Engineer: The problem is to grip a surface where acidic side chains surround exposed aromatic and aliphatic ones, so a partner must satisfy charges while covering greasy patches. It belongs to an ArsR family transcriptional regulator from Halobacteriales.

The target: MCCCTEQTYRDWESQLDDLTPSAKFVYTVLEYEGPLTQKTLAEETRLSQRSVRSALSDLTEAGLVEERIYPADARQRLYALDTE

The starting antibody Fv: VH: EVQLQQSGAELVKPGASVKLSCTASGFTYTSYNMHWVKQRPEQGLEWIGRILEDTGSTRYDPKFQGKATITADTSSNSAYLQVSSLTSEDTAVYYCARFVIIEFAFLYWGQGTSVTVSS VL: DIQMTQTTSSLSASLGDRVTISCRASQDVSDRLNWYQQKPDGTVKLLIYYADKLESGVPSRFSGSGSGTDYSLTISNLEQEDVATYFCQQSYSKLLTFGGGTKLEIK

Here is the predicted structure of the unmutated complex.
């Protein structure tokens, strides 16, 4: 798929438009910083843990974020942009 | 109040390595990012790179790849910058800084550590 | 990478003056443009983020403006404590870059 196809850009814009402001911001932070835990996302965004969890759930359901194992503490997970 | 305290000035010989430290205090929460910035005498600021303490993941400006190594120790709230194979080009003040993602800016800065490479 | 240019490297002004420091980016940085003050003792402080937002605790005589590739820092009613070097910095790219700095002196 060559870059700049009009249909591809529209699909991404539609997915992003359906997200809450919190989910859009969490997406932006993950895109910029790379994989982070829910705890760190809440600390860095100043969102509540509940808001971050909800944002991550929405992003995962949209196929934009994936959950990974956090080796340093198995009670936590890393969240990253879903690269395909 | 957040403070970033850096290690003291260094006078070192060419070819050696130096390891600088930056210790964070005053946070109400654990921070997982620390950046390093270089300033040569009478020159501007150069971003070296940063570490994400969650994963140990680093990112460097290509100019410092292989020259600088950033590490962290979460148990002591400290980050470190090692500069290897020192030359006169490495004579500079080195700052640590905390990037605050809400602002996309360096809100907190250490006091700087002067490194002088003298033959 | 994104090159940040501050054409004026040194600027001299009088107390009470209004001064403007310019910064140009080599590409659109979408307002992810910050201004820092470095005092003569080396202390660095954030003044402005997102092109025009004043950081908490910074005097209101500092203001930022601009968009796209062209940005400015304005200091109104210049005071002695404003003697410093001023740096712009873009955070649009993951590879962060600074302008070369503008040193402000009092006549």
């Amino acid at each position: 798929m060559c870059c700049c196809t009009e249909q591809t850009y529209r699909d991404w814009e539609s997915q992003l438009d359906d997200l809450t402001p919190s989910a859009k911001f969490v997406y932006t932070v993950l895109e910029y910083e790379g994989p982070l835990t829910q705890k760190t996302l809440a600390e860095e965004t100043r969102l509540s843990q509940r808001s971050v969890r909800s944002a991550l759930s929405d992003l995962t359901e949209a196929g934009l974020v994936e959950e990974r194992i956090y080796p340093a503490d198995a009670r936590q997970r890393l969240y990253a942009l879903d690269t395909e | 109040e957040v403070q970033l305290q850096q290690s003291g000035a260094e006078l070192v010989k060419p070819g050696a390595s130096v390891k600088l430290s930056c210790t964070a205090s005053g946070f109400t929460y654990t921070s997982y990012n620390m950046h390093w910035v270089k300033q040569r005498p009478e020159q501007g600021l150069e971003w070296i790179g940063r570490i994400l303490e969650d994963t140990g993941s680093t990112r460097y400006d290509p100019k410092f790849q292989g020259k600088a190594t950033i590490t962290a120790d979460t148990s002591s709230n400290s980050a470190y910058l090692q500069v290897s194979s020192l030359t006169s080009e490495d004579t500079a003040v080195y700052y640590c800084a905390r990037f605050v993602i809400i602002e996309f800016a360096f809100l907190y800065w250490g006091q700087g550590t002067s490194v002088t490479v003298s033959s | 990478d994104i090159q940040m240019t501050q054409t004026t490297s040194s600027l001299s002004a009088s107390l009470g003056d209004r001064v403007t420091i310019s910064c140009r980016a080599s590409q659109d940085v979408s307002d992810r443009l910050n201004w820092y003050q470095q005092k003569p003792d080396g202390t660095v402080k954030l003044l402005i983020y997102y092109a025009d937002k004043l950081e908490s605790g910074v005097p209101s005589r500092f203001s930022g403006s601009g968009s796209g590739t062209d940005y400015s820092l304005t200091i109104s009613n210049l005071e002695q404590e404003d003697v410093a070097t001023y740096f712009c910095q873009q955070s649009y790219s993951k590879l962060l870059t600074f302008g070369g700095g503008t040193k402000l002196e009092i006549k």

Analyst: Structures and outcomes here all come from computation, with nothing measured. H: and L: mark the binder's heavy and light chains, and unprefixed residues are the target's. Numbering is sequential along each chain, and each candidate is built on the incumbent, the best design so far.

Engineer: Could H:E53T/H:V100E give the binder a tighter hold?

Analyst: No, the predicted hold is looser. In CDR-H3, H:Val100 only grazes Arg46, whereas glutamate forms a salt bridge with it. H:Asn33 gains a hydrogen bond to Glu33, and H:53 in CDR-H2 has no lasting contact either way. These contacts don't explain the decline.

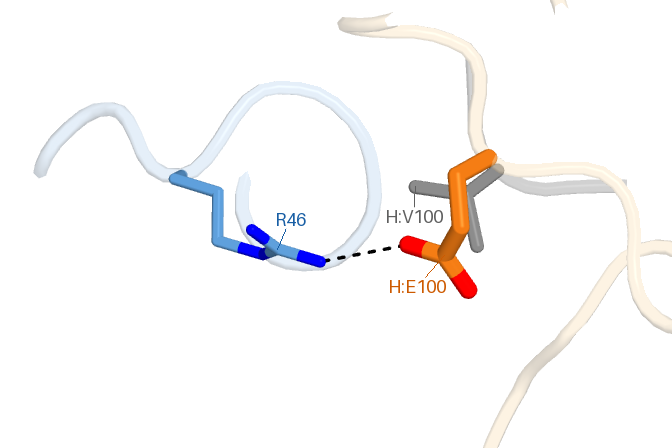
H:V100E beside Arg46, with the old side chain gray, the new one orange and the target blue. Only one of the repeated predictions is pictured each time, with dashes for its possible hydrogen bonds; a bond that most other predictions lack is treated as absent in the text.

Engineer: Assess whether H:F99Y/H:I101L/H:F104H damages binding.

Analyst: It does; predicted binding suffers badly, and no reliable pose emerges. The original CDR-H3 residues all lie against Tyr32, with H:Ile101 also reaching Val29, Glu33 and Glu44. Added polarity and altered branching may spoil this hydrophobic cluster.

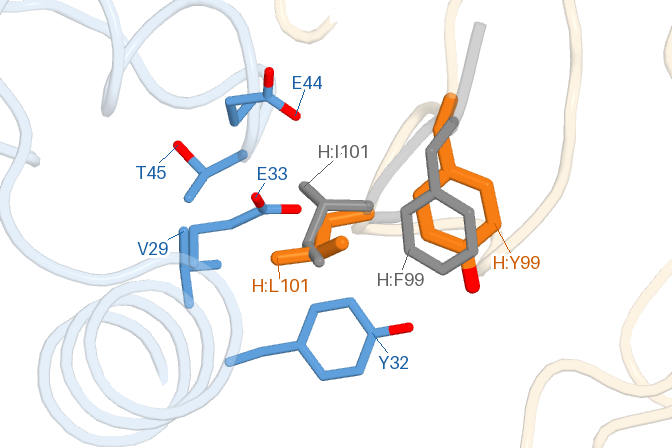
H:I101L and H:F99Y with Val29, Tyr32, Glu33 and Glu44.

Engineer: Following H:Y32F/H:I102L/L:K94Y, how does the binder compare with the incumbent?

Analyst: It is predicted to bind far worse, with no dependable placement. H:Tyr32 has no steady contact to lose, but H:Ile102 rests against Phe25, Thr45 and Arg46, and L:Lys94 in CDR-L3 hydrogen-bonds to the Glu31 backbone. Disturbing either site could be responsible.

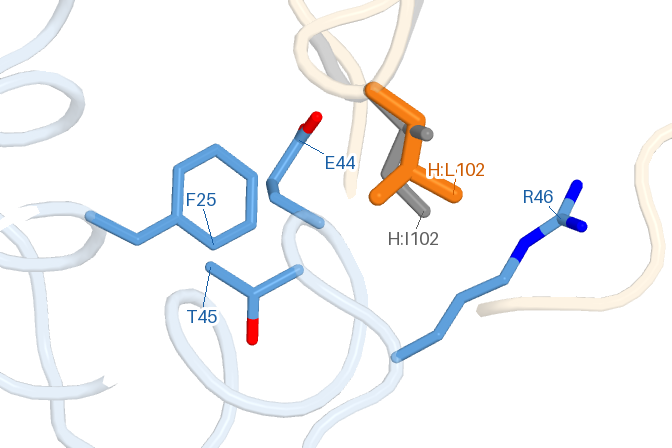
H:I102L with Phe25, Thr45 and Arg46.

Engineer: Is H:Y29W/L:K94T predicted to be the better binder?

Analyst: No, predicted much worse. In CDR-H1, tryptophan loses H:Tyr29's contact with Glu43. The shorter L:Thr94 still touches Glu31 and Tyr32 but drops the backbone hydrogen bond. New hydrogen bonds form elsewhere, yet H:Arg50 loses its salt bridge to Glu33.

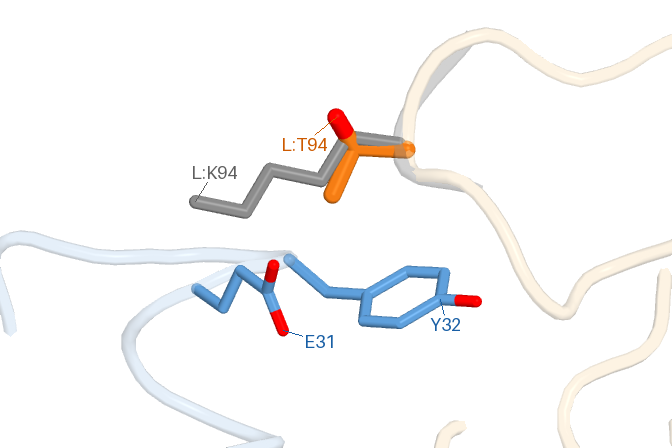
L:K94T with Glu31 and Tyr32, the old binder laid onto the new pose.

Engineer: Could H:L52I/H:T55I/H:F106L tighten the hold?

Analyst: Yes, a tighter hold is predicted, and this becomes the incumbent. In CDR-H2, H:Ile52 keeps the Glu33 contact and adds Leu36, while H:Ile55 trades threonine's contact with Leu78 for Leu36 and Tyr70. H:Asn33 also bonds to Glu33, and H:106 stays off the target. Hydrophobic cover over Leu36 plausibly helps, though no edit is isolated.

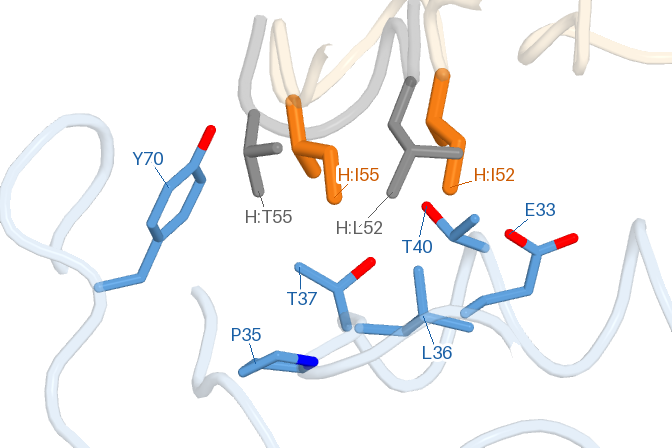
H:T55I and H:L52I with Glu33, Leu36 and Tyr70, the old binder laid onto the new pose.

Engineer: Assess whether H:Y29L/H:S31G/H:F104K harms binding.

Analyst: It does; predicted binding falls sharply, leaving the pose uncertain. In the incumbent, H:Tyr29 and the H:Ser31 backbone engage Glu43, and H:Phe104 meets Tyr32. Removing both rings, adding charge beside Tyr32 and loosening CDR-H1 with glycine could each contribute.

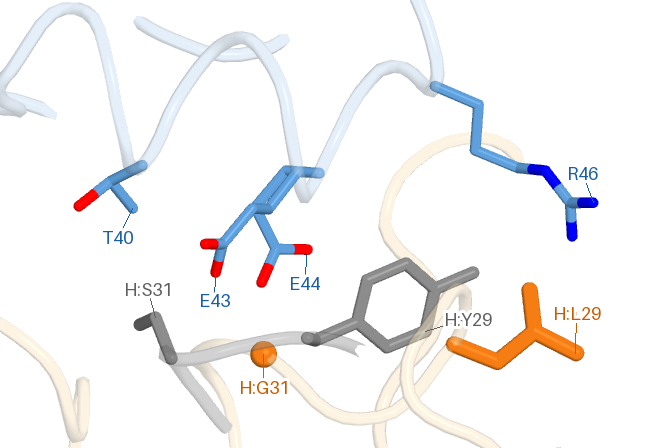
H:S31G and H:Y29L near Glu43 and Arg46.

Engineer: Following H:I52T/H:R59F/H:I102S, how does the binder compare?

Analyst: It is expected to bind far worse, and cannot be placed reliably. Smaller polar residues replace the isoleucines covering Leu36 and Phe25, and phenylalanine cannot supply H:Arg59's hydrogen bond to the Tyr32 backbone. Their separate costs are unknown.

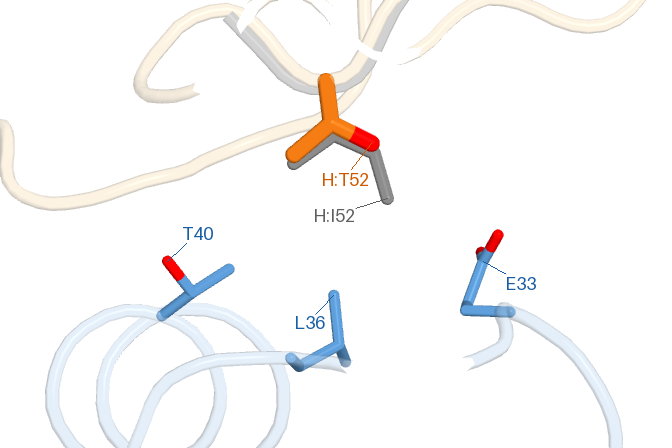
H:I52T with Glu33, Leu36 and Thr40, the variant laid onto the earlier pose.

Engineer: Is H:F104L/L:K94L the better binder in the predictions?

Analyst: No, predicted much worse, without a trustworthy pose. Both original residues flank Tyr32. Leucine is greasy, but offers neither H:Phe104's aromatic face nor L:Lys94's amine for bonding to the Glu31 backbone, so hydrophobicity alone seems insufficient.

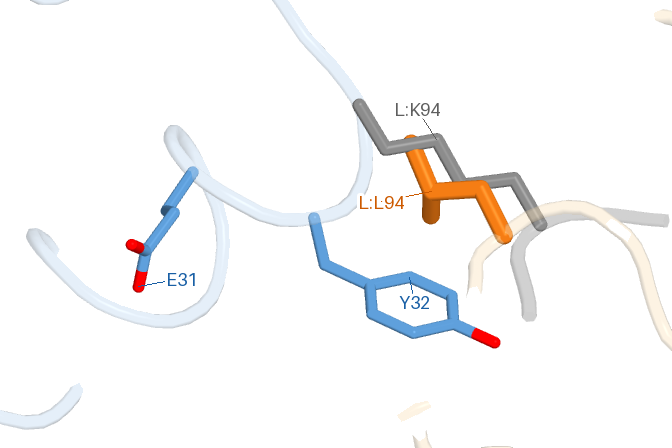
L:K94L with Glu31 and Tyr32.

Engineer: Could H:Y29W/H:D54F give a tighter hold?

Analyst: No, the modelled hold is far looser. Tryptophan only brushes Glu43, and H:Ser31 loses its backbone bond there. In CDR-H2, phenylalanine gives up H:Asp54's hydrogen bond to Thr40 for a glancing touch on Tyr70. The extra bulk apparently buys no useful packing.

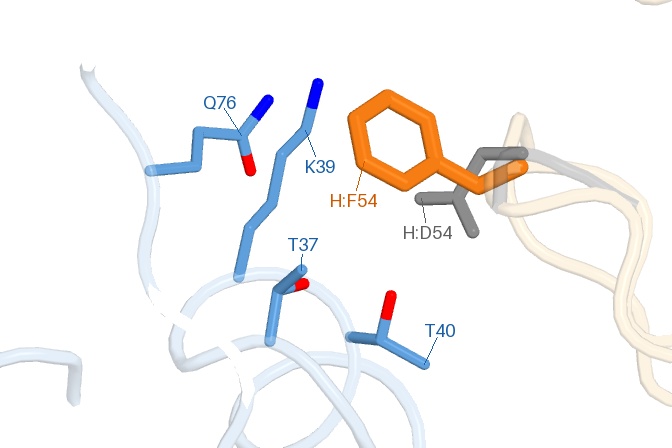
H:D54F near Thr37, Lys39 and Thr40, the old binder laid onto the new pose.

Engineer: Assess whether H:V100E/H:E103L damages binding.

Analyst: It doesn't; predicted binding improves, making this the incumbent. H:Glu100 again turns a marginal contact into a salt bridge with Arg46, while H:103 has no steady contact before or after. Since H:V100E also appears in a losing candidate, context matters. Removing H:Glu103 may offset the added negative charge near an acidic target, but that is inference.

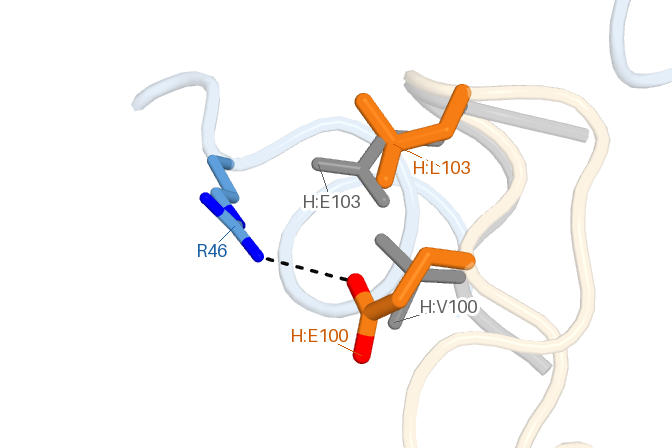
H:V100E and H:E103L with Arg46.

Engineer: Following H:I102T/L:K53N, how does binding compare?

Analyst: It is predicted to be comparable, so the incumbent stays. Threonine, beta-branched like isoleucine, keeps the contacts with Phe25, Thr45 and Arg46, suggesting shape matters here. L:53 in CDR-L2 remains off the target. H:Tyr29 loses a hydrogen bond to Arg46, and H:Arg98 sits near that like charge, without evident net cost.

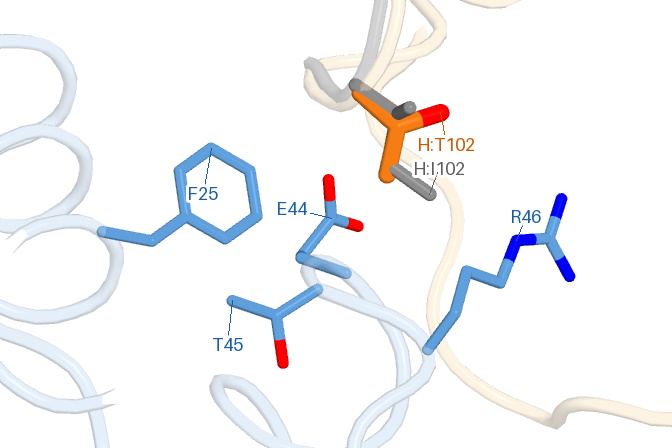
H:I102T with Phe25, Thr45 and Arg46.

Engineer: Is H:T28P/H:E53T predicted to bind better?

Analyst: No, predicted comparable, and it is not kept. Neither position, in CDR-H1 and CDR-H2 respectively, engages the target steadily before or after, which may explain the tolerance.

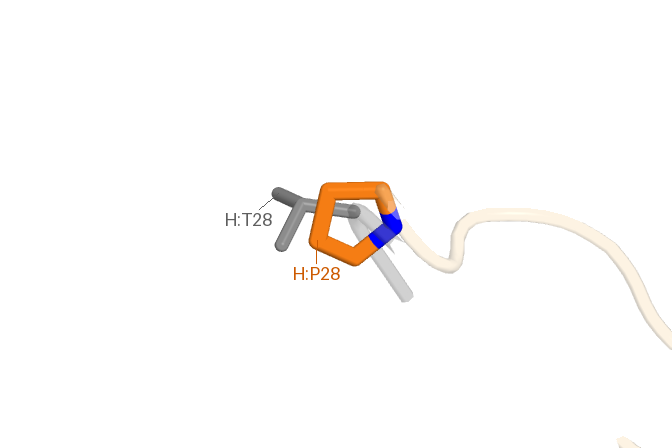
H:T28P, with no target residue close enough to draw.

Engineer: Could H:Y29F/H:R98K/L:S93T tighten the hold?

Analyst: No, the predicted hold stays similar, and the incumbent stands. H:Phe29 keeps a ring but lacks the hydroxyl for bonding to Arg46, and only skims Glu43. H:Lys98 loses arginine's salt bridge with Glu44 and lies near Arg46, while H:Thr30 loses its bond to Lys39. L:Thr93 preserves the backbone bond to Tyr32. The contacts don't explain why these losses cost so little.

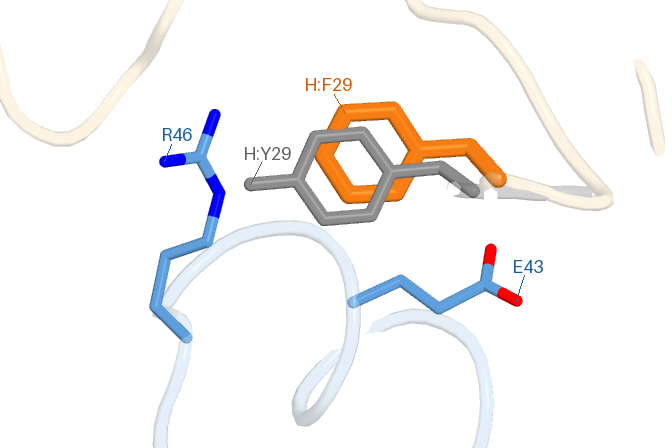
H:Y29F with Glu43 and Arg46.

Engineer: Assess whether L:S91L/L:S93F hurts binding.

Analyst: It does; predicted binding suffers heavily. Both CDR-L3 serines hydrogen-bond to Tyr32 through their backbones, whereas their replacements scarcely reach it. The H:Thr30 bond to Lys39 also goes. Large side chains probably keep the loop from approaching closely.

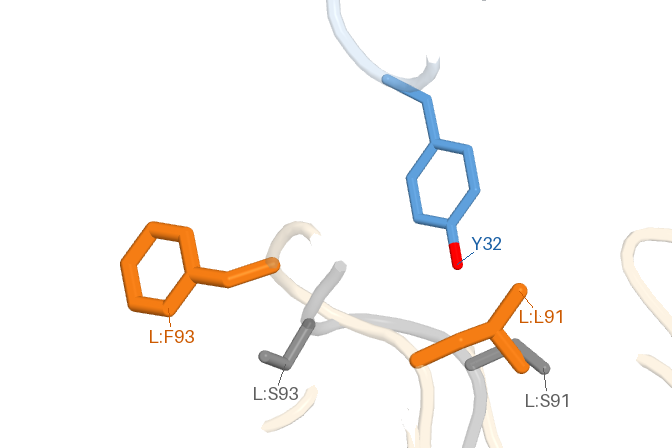
L:S91L and L:S93F with Tyr32.

Engineer: Following H:Y29I/H:I52V, how does the binder compare?

Analyst: It is modelled as binding far worse. H:Ile29 holds neither Glu43 nor Arg46, and neighbouring H:Thr30 loses its bonds to Lys39 and Glu43. H:Val52, a carbon shorter than isoleucine, leaves Glu33 and hardly meets Leu36. Both loops seem to lose reach.

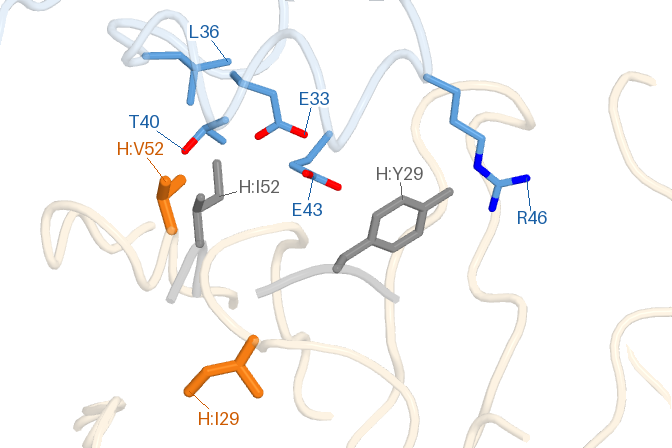
H:I52V and H:Y29I with Glu33, Leu36, Glu43 and Arg46.

Engineer: Is H:Y29N/H:I101Y/L:L96F predicted to be the better binder?

Analyst: No, predicted much worse. H:Tyr101 adds contact with Phe25 and a hydrogen bond to Glu33, and L:Phe96 meets Tyr32 more fully. But H:Asn29, though still against Glu43, loses Arg46; H:Thr30 loses its Lys39 bond and its backbone bond to Glu43; and H:Ile52 leaves Leu36. Central bulk may be displacing the edges, or losing the H:29 ring may be enough.

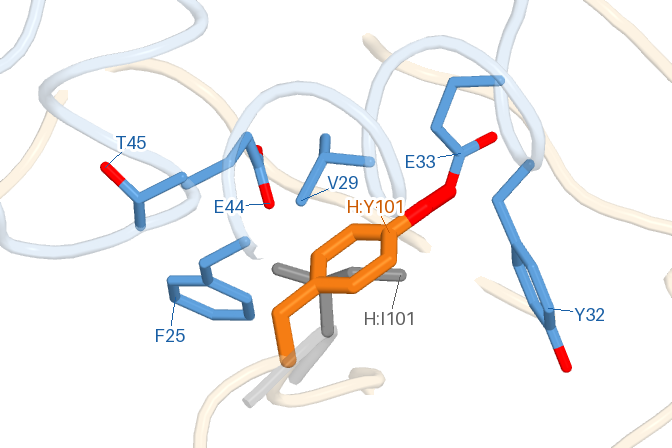
H:I101Y with Phe25, Val29, Tyr32, Glu33 and Glu44.

Engineer: Could H:Y29P/H:F104Y/L:K94E give a tighter hold?

Analyst: No, the predicted hold is far looser, and the pose shifts. H:Pro29 disengages, and H:Thr30 loses Lys39 and Glu43. H:Tyr104 keeps Tyr32 but loses Thr28. L:Glu94 still touches Tyr32, but cannot donate lysine's hydrogen bond to the Glu31 backbone and may be repelled by the nearby acids.

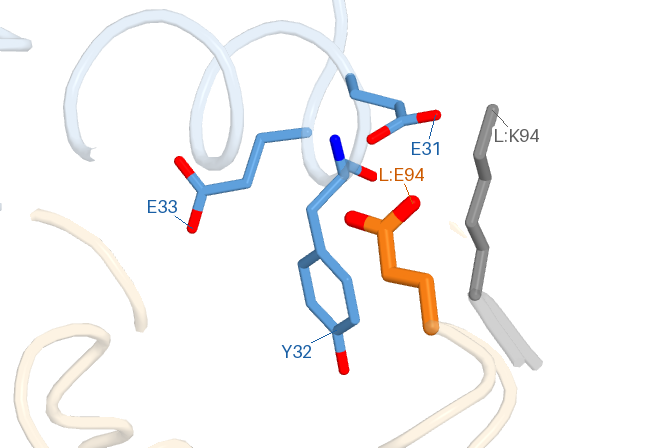
L:K94E with Glu31, Tyr32 and Glu33.

Engineer: Which design is best overall?

Analyst: The one carrying H:L52I/H:T55I/H:V100E/H:E103L/H:F106L, with a confidently modelled interface and better predicted binding than the start.

Its sequence: VH: EVQLQQSGAELVKPGASVKLSCTASGFTYTSYNMHWVKQRPEQGLEWIGRIIEDIGSTRYDPKFQGKATITADTSSNSAYLQVSSLTSEDTAVYYCARFEIILFALLYWGQGTSVTVSS VL: DIQMTQTTSSLSASLGDRVTISCRASQDVSDRLNWYQQKPDGTVKLLIYYADKLESGVPSRFSGSGSGTDYSLTISNLEQEDVATYFCQQSYSKLLTFGGGTKLEIK

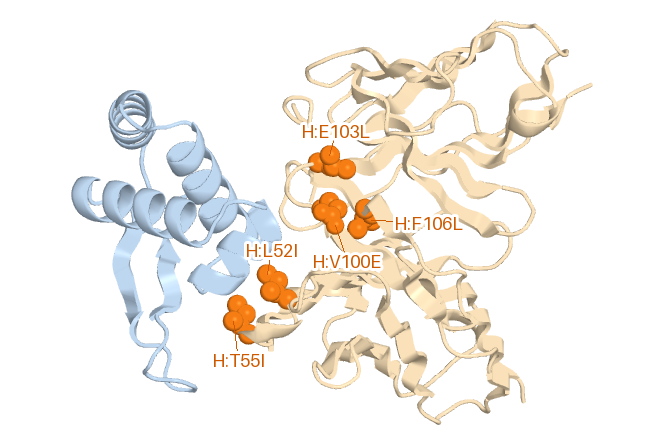
The final complex, with the target pale blue, the binder pale orange and changed side chains as orange spheres.

Engineer: What does this target want from a binder?

Analyst: The predictions favor enclosing Tyr32 with H:Phe99, H:Ile101 and H:Phe104, alongside small residues at L:91 and L:93 whose backbones can bond to it. They favor isoleucines at H:52 and H:55 over Leu36, and a beta-branched residue at H:102 against Phe25.

Around that core, they favor matched polar partners: H:Arg50 and H:Arg59 for Glu33, L:Lys94 for the Glu31 backbone, H:Asp54 for Thr40, and H:Glu100 for Arg46, together with leucine at H:103. Beside Glu43, H:Thr30 and H:Ser31 supply hydrogen bonds, and H:29 appears to suit tyrosine or phenylalanine.

They disfavor other shapes at H:29, shortening H:52, bulk at L:91 and L:93, and replacing H:Phe104 or L:Lys94. Because the edits come in groups, these preferences are inferences about individual positions.